The target is a DUF2283 domain-containing protein from Synechocystis, or possibly one domain of it: MNNIEYDPEVDSAYFRVADQPGIDSEEITDGIIVDYDQDDNVVAIELLGVQTINPNDFQKLESLIPQSALAQLQEWLPKLAIAISC

The starting binder is a 124-residue nanobody: QVQLVESGGGLVQAGDSLRLACAASGITDSIHVMGWFRQAPGKEREYIARIVVSSGFTYYADSVKGRYTISRDNAKNTAYLQMNSLKPEDTANYYCAATTLGGVPRRASKYDYWGQGTQVTVSS

This is the structural model for those sequences.
């Protein structure tokens, strides 16, 4: 598990949490989408509008995803780490 | 154990609003997530909304997003579902559910406590 792919032309990011394919999605707030497998396990996170993402909305994401995935995302996008630590 | 009792169902007109309540009793401090599901005749039970008790964060199925609001009064151990702009396709038996297990599930099979349901009928 490892990779965040960023597309600067559309300001979107894709973070793969697990190798199995996603079959369902949930937009938990504007611009944050969680992808699930058939057992409701989180397999990916999609960020639309990375530069404009609301750090407070990130707290809704942390309720849903594994701590290891959360930590990797926070390292990649430090403004979210600053908001959470406050 | 946990007991859940739904109330607030009834017959309404399209475009109306209705508020359902789900009162929890028993060992309620073990409840992690409360959710609402619905089941129309001949259909499978459909996830509607869920709320994380400790944080108050809410999540919604696409079919009701923008029209329904889930909330909770922690002092009363009661979850609510405010349903606005009701449509005939919202007609269903509505069930409250709770889980004491880990996670914040959308699947009905991961909820271990259920109410008996309350009928909502929306006429055109």

The site on the target combines acidic strand residues (Asp24, Glu26, Glu27), nearby Ile28 and Tyr36, a loop carrying Asp39, Asp40 and Asn41, and a largely helical stretch from Asn56 to Gln67. The binder meets it mainly through its CDR2 and CDR3 loops. Numbering is sequential along each chain and follows no antibody scheme.

Nothing here was measured: all structures and effects come from computation. The starting binder is the current lead until another design replaces it.

## Design 1: V52I

The binder's Val52, in CDR2, has no steady target contact. What does lengthening it to isoleucine do?

Prediction: The edit is computed to be strongly unfavorable and is dropped. No reliable binding pose emerges, which the contacts do not explain.

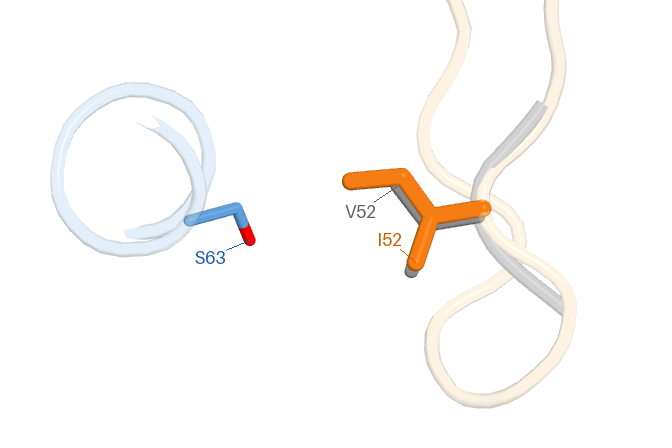
V52I overlaid on the lead's pose near target Ser63, with the old side chain gray, the new one orange and target residues blue. Here and below, any dashes link polar atoms that lie close in one sampled model; some don't hold up in repeat predictions, and the text doesn't count them.

## Design 2: Y59R

Tyr59, in CDR2, rests against the target's Ile28, Lys60 and Leu64 and hydrogen-bonds to the Lys60 backbone. How does arginine compare?

Prediction: Y59R is predicted to weaken binding greatly and is discarded. The pose becomes uncertain. A flexible, charged chain probably cannot replace a ring on this largely nonpolar patch.

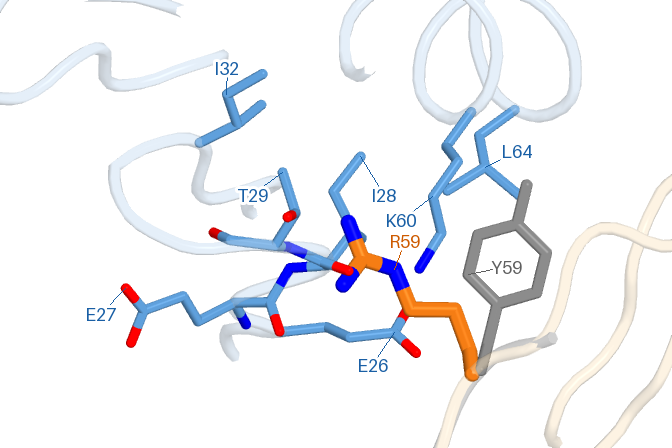
Y59R overlaid on the lead's pose, with target Ile28, Lys60 and Leu64.

## Design 3: F57Y

Phe57, in CDR2, lies against the target's Gln59 and Lys60. What follows from adding a hydroxyl?

Prediction: The predicted effect is neutral, so Phe57 stays. Tyr57 keeps that packing, reaches target Glu62, and hydrogen-bonds to it and to the Gln59 backbone. The binder's Arg50 also bonds to target Tyr36. The new bonds may only repay the cost of stripping water from polar groups.

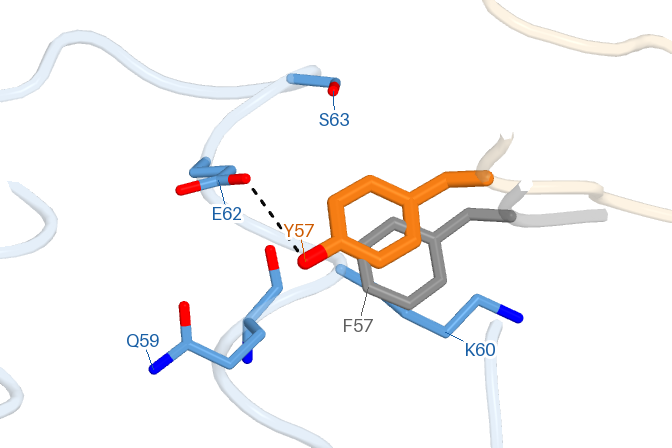
F57Y beside target Gln59, Lys60, Glu62 and Ser63.

## Design 4: F57S and Y59E

The binder's Phe57 and Tyr59 both lean on target Lys60. What happens with serine and glutamate in their places?

Prediction: The modelled interface deteriorates sharply, and neither edit is kept. No dependable pose remains. Glutamate could in principle pair with the lysine, but losing both rings likely costs more.

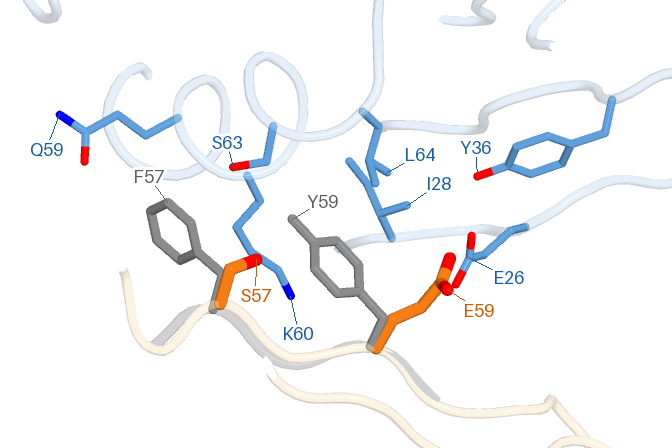
F57S and Y59E overlaid on the lead's pose, with target Ile28, Gln59, Lys60 and Leu64.

## Design 5: L101G and R107S

In CDR3, Leu101 has no steady target contact, while Arg107 lies along the target's Asp39 and Asp40 and hydrogen-bonds to the Gln38 backbone. What comes of shrinking both?

Prediction: The pair is predicted to boost binding, and this design becomes the current lead. Gly101 still makes no steady contact, while Ser107 touches target Asp40 and hydrogen-bonds to it through the main chain. Smaller residues may let the loop settle better, though neither edit can be credited alone.

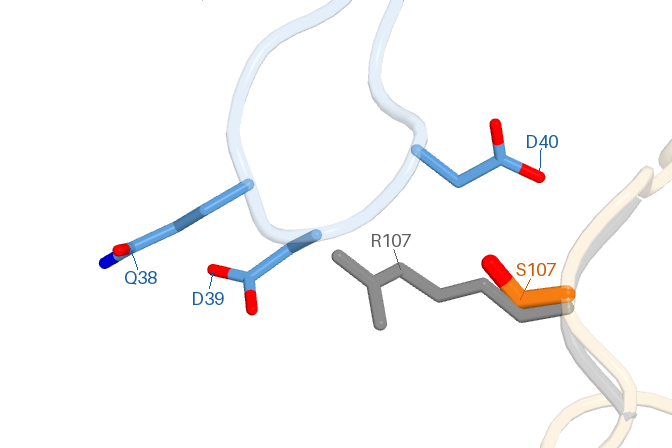
R107S beside target Gln38, Asp39 and Asp40.

## Design 6: Y59D and S107M

The binder's Tyr59 covers the target's Ile28 and Leu64, and Ser107 sits against its Asp40. How do aspartate and methionine fare?

Prediction: Together they are predicted to diminish binding severely, so both are dropped. The binder has no settled pose. Putting a charge on the nonpolar patch is a plausible cause, but methionine may contribute.

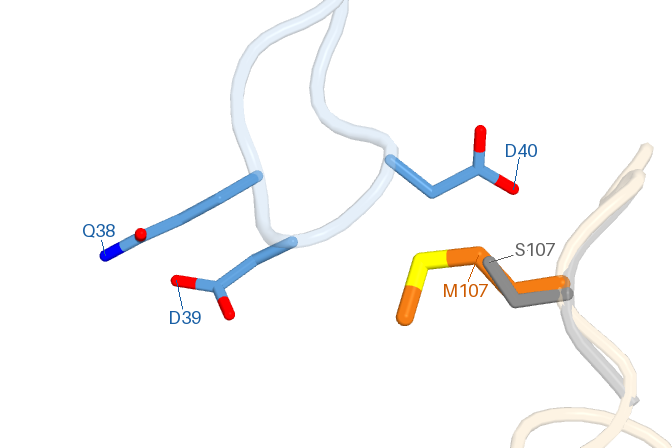
S107M overlaid on the lead's pose, with target Gln38, Asp39 and Asp40.

## Design 7: R50L and S107R

Arg50, in CDR2, forms a salt bridge with target Glu26, and Ser107 contacts target Asp40. What if the first becomes leucine and the second returns to arginine?

Prediction: The predicted effect is strongly negative, and the current lead stands. The pose is unresolved. Since the starting binder docks with Arg107, suspicion falls on leucine, which cannot pair with Glu26.

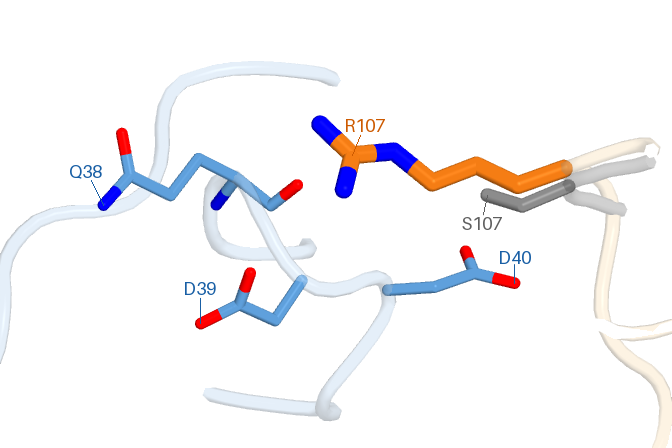
S107R overlaid on the lead's pose, near target Gln38, Asp39 and Asp40.

## Design 8: S55D and R106Q

Ser55, in CDR2, only grazes target Ser63. Arg106, in CDR3, forms salt bridges with the target's Asp24 and Asp40, lies against Tyr36 and bonds to Asp40 through its backbone. What do aspartate and glutamine do here?

Prediction: This combination is computed to be highly unfavorable and is set aside. It yields no trustworthy pose. Both edits make the binder more negative against an acidic site, and neutral glutamine cannot form salt bridges.

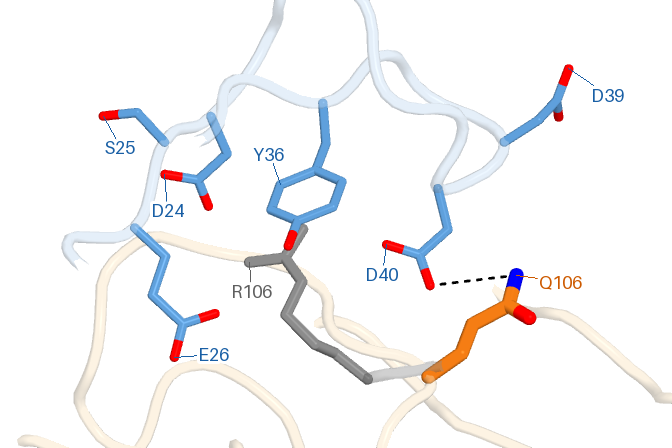
R106Q with target Asp24, Tyr36 and Asp40.

## Design 9: Y59S

The binder's Tyr59 packs against the target's Ile28, Lys60 and Leu64 and bonds to the Lys60 backbone. How does serine, a much smaller hydroxyl-bearing residue, compare?

Prediction: Predicted binding weakens greatly, so Tyr59 remains. No clear pose forms. Serine adds no charge, which suggests that the ring's bulk and reach are what matter.

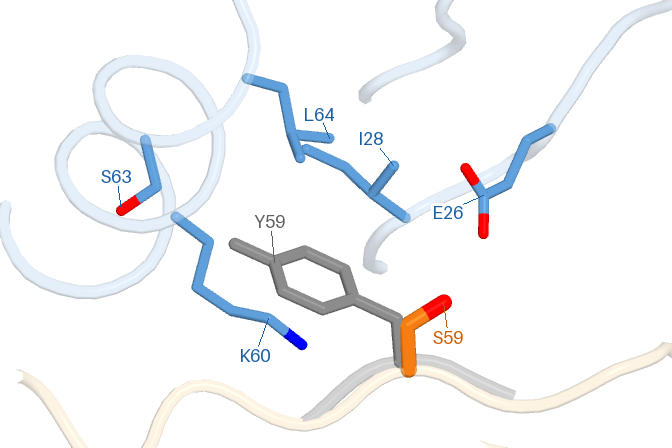
Y59S overlaid on the lead's pose, with target Ile28, Lys60 and Leu64.

## Design 10: F57D

The binder's Phe57 rests on the target's Gln59 and positively charged Lys60. What does aspartate do there?

Prediction: The modelled interface deteriorates, and the edit is dropped. Asp57 still touches Lys60, without a salt bridge, and loses Gln59. It and the binder's Ser55 hydrogen-bond to target Ser63, while Ser107 trades packing on target Asp40 for a hydrogen bond. These bonds apparently do not replace the broad surface that phenylalanine or tyrosine offers.

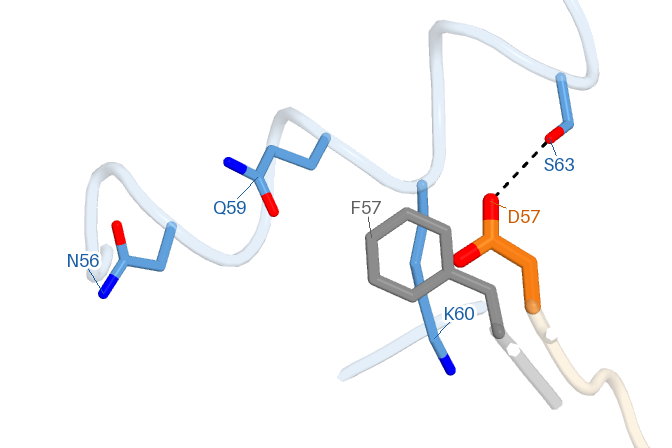
F57D beside target Asn56, Gln59, Lys60 and Ser63.

## Design 11: T58A and G102D

Thr58, in CDR2, hydrogen-bonds through its backbone to target Lys60. Gly102, in CDR3, has no steady contact. What is the effect of alanine and aspartate, respectively?

Prediction: The predicted effect is positive, and both edits pass into the current lead. Ala58 keeps the bond, which needs no side chain, and Asp102 brushes the target's Pro66 and Gln67. The binder's Ser55 now hydrogen-bonds to target Ser63, which Phe57 also touches. A closer fit along the helix may explain the gain, but the edits' shares are unknown.

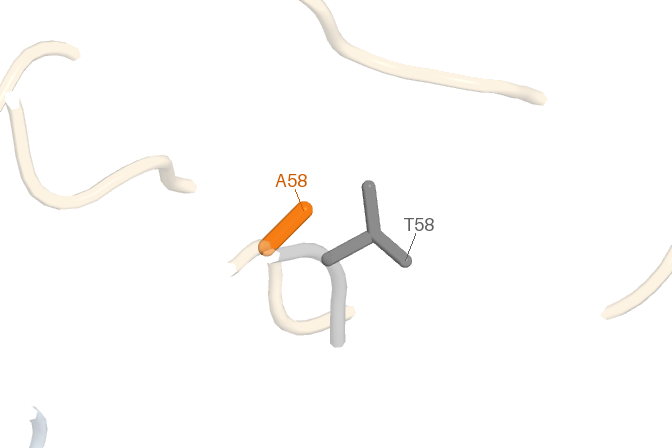
T58A, with no target residue close enough to be drawn.

## Design 12: R50N and Y59H

The binder's Arg50 pairs with target Glu26, and Tyr59 covers target Ile28 and Leu64. What happens with asparagine and histidine?

Prediction: The edits are predicted to diminish binding drastically and are discarded. No convincing pose is found. Asparagine lacks the charge and histidine is a smaller, more polar ring, so either could be responsible.

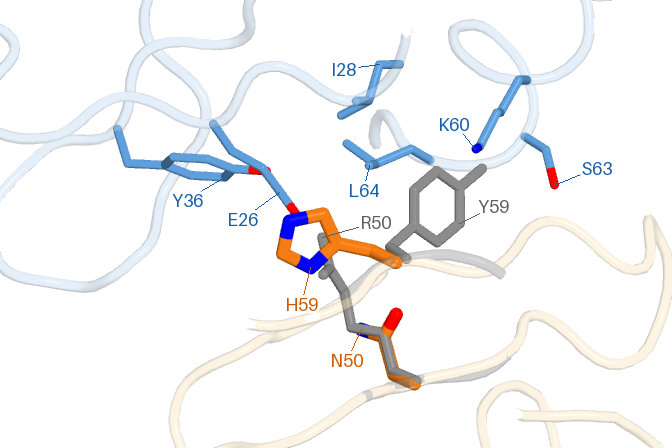
R50N and Y59H overlaid on the lead's pose, with target Glu26, Ile28, Lys60 and Leu64.

## Design 13: R50H and R106V

The binder's Arg50 forms a salt bridge with target Glu26, as Arg106 does with target Asp24 and Asp40. How do histidine and valine compare?

Prediction: The computed result is very unfavorable, and both arginines stay. The pose is again uncertain. Histidine is mostly uncharged at neutral pH and valine is nonpolar, so the acidic residues probably lose their partners.

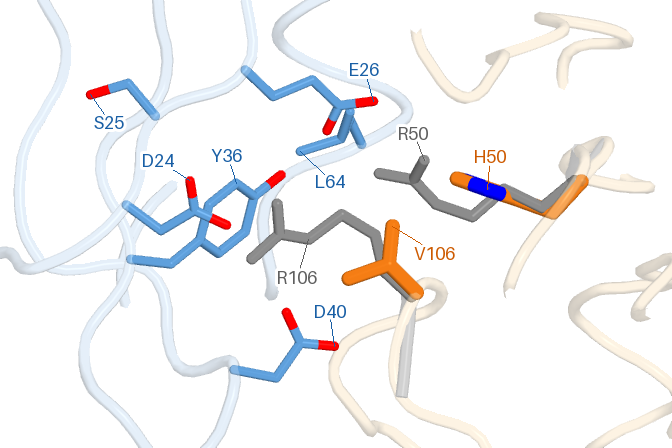
R50H and R106V overlaid on the lead's pose, with target Asp24, Glu26, Tyr36 and Asp40.

## Design 14: V104G

Val104, in CDR3, packs against target Leu64. What does removing its side chain do?

Prediction: V104G is predicted to strengthen binding and joins the current lead. Gly104 forms a backbone-to-backbone hydrogen bond with Leu64. The binder's Asp102 now packs against target Gln67, and Lys110 bonds to the backbone of target Asp40. Glycine probably lets the main chain approach more closely.

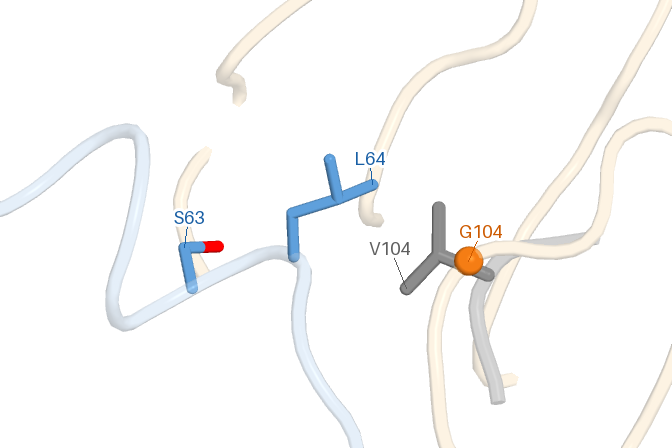
V104G beside target Ser63 and Leu64.

## Design 15: R106Y

The binder's Arg106 bridges the target's Asp24 and Asp40 and lies against Tyr36. What changes with tyrosine?

Prediction: The modelled interface deteriorates markedly, so Arg106 is retained. Tyr106 packs against the target's Asp24, Ser25 and Tyr36, bonds to the Ser25 backbone and keeps its main-chain bond to Asp40, but the salt bridges vanish. The binder's Phe57 also loses target Asn56, and Asp102 loses Pro66 and its bond to Gln67. Packing seems a poor substitute for charge here.

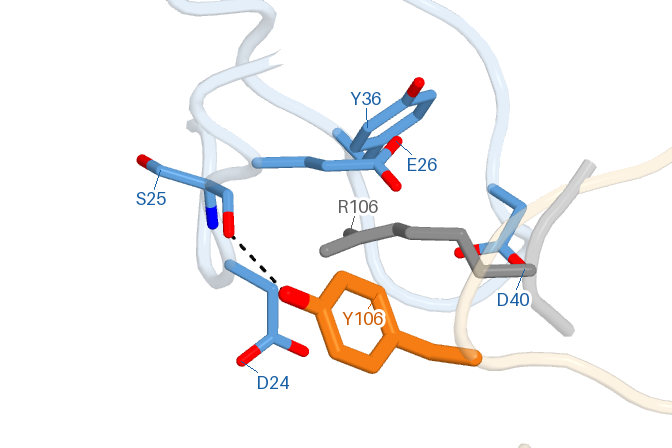
R106Y with the previous binder overlaid on the new pose, near target Asp24, Ser25, Tyr36 and Asp40.

## Design 16: G104I

The binder's Gly104 bonds backbone to backbone with target Leu64. What does isoleucine do beside that leucine?

Prediction: Its predicted effect is strongly negative, and glycine stays. Ile104 packs against the target's Ser63 and Leu64, but the backbone bond is gone. The binder's Arg50, Ser55 and Phe57 lose their contacts with target Tyr36, Ser63 and Asn56, respectively. Like valine, isoleucine probably holds the loop away.

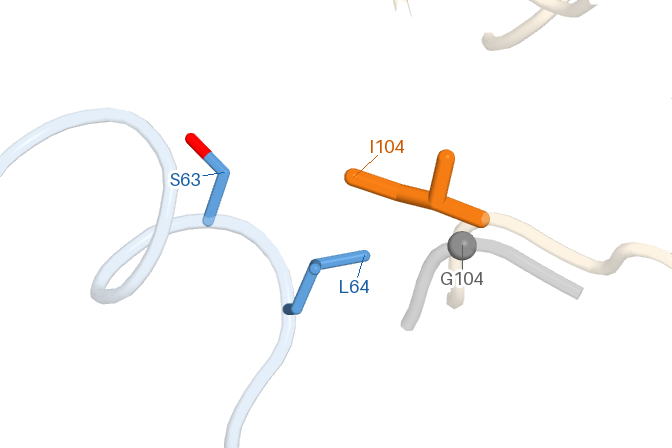
G104I beside target Ser63 and Leu64.

## Design 17: V52F and K110R

The binder's Val52 now just grazes target Ser63. Lys110, in CDR3, hydrogen-bonds to target Asn41 and the backbones of Asp39 and Asp40. How do phenylalanine and arginine fare?

Prediction: The pair is predicted to weaken binding substantially and is not kept. Phe52 packs against the target's Ser63 and Leu64, while Arg110 retains only the Asp39 bond. The binder's Arg106 gains packing on Asp40, but Ser55 and Phe57 lose Ser63, and Phe57 loses Asn56. Crowding in CDR2, a poorer fit at position 110, or both could be responsible.

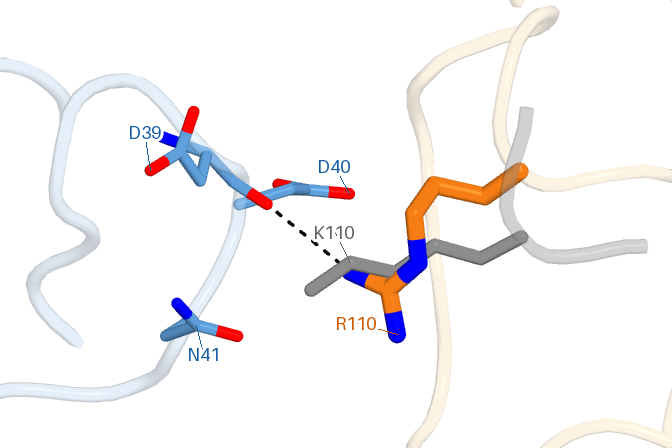
K110R beside target Asp39, Asp40 and Asn41.

## What the target wants

The best binder is design 14, which carries T58A, L101G, G102D, V104G and R107S. It has a confidently modelled interface and is predicted to bind far better than the start.

Its sequence is: QVQLVESGGGLVQAGDSLRLACAASGITDSIHVMGWFRQAPGKEREYIARIVVSSGFAYYADSVKGRYTISRDNAKNTAYLQMNSLKPEDTANYYCAATTGDGGPRSASKYDYWGQGTQVTVSS

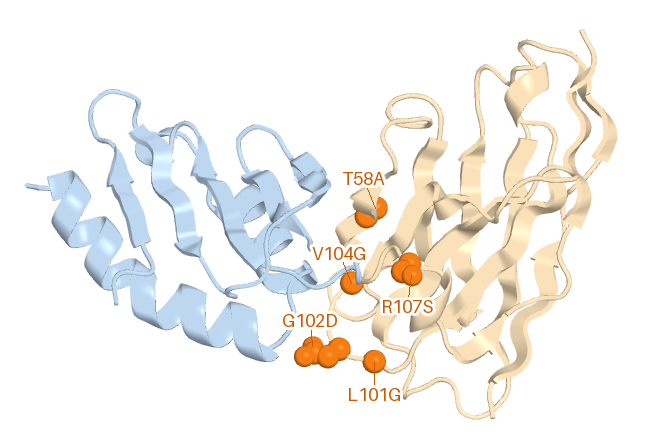
The final complex, with the target pale blue, the binder pale orange and side chains that differ from the start as orange spheres.

The predictions favor positive charge facing the target's acidic residues: binder Arg106 between Asp24 and Asp40, and Arg50 at Glu26, although Arg50 is only ever replaced alongside another edit. They also favor aromatic rings in CDR2, with Tyr59 over the target's Ile28, Lys60 and Leu64, and phenylalanine or tyrosine at binder position 57 along the helix.

At binder position 104, glycine is preferred, apparently because it lets the backbone bond to target Leu64. The binder's Ser55, Ala58, Lys65, Asp102, Ser107 and Lys110 supply further hydrogen bonds, though their individual worth is untested.

The computed results argue against removing either arginine's charge, putting small or charged residues in place of the rings, or adding bulk at position 104 and probably 52. New contacts at an edited residue do not ensure stronger predicted binding, especially when they displace a salt bridge or a backbone bond.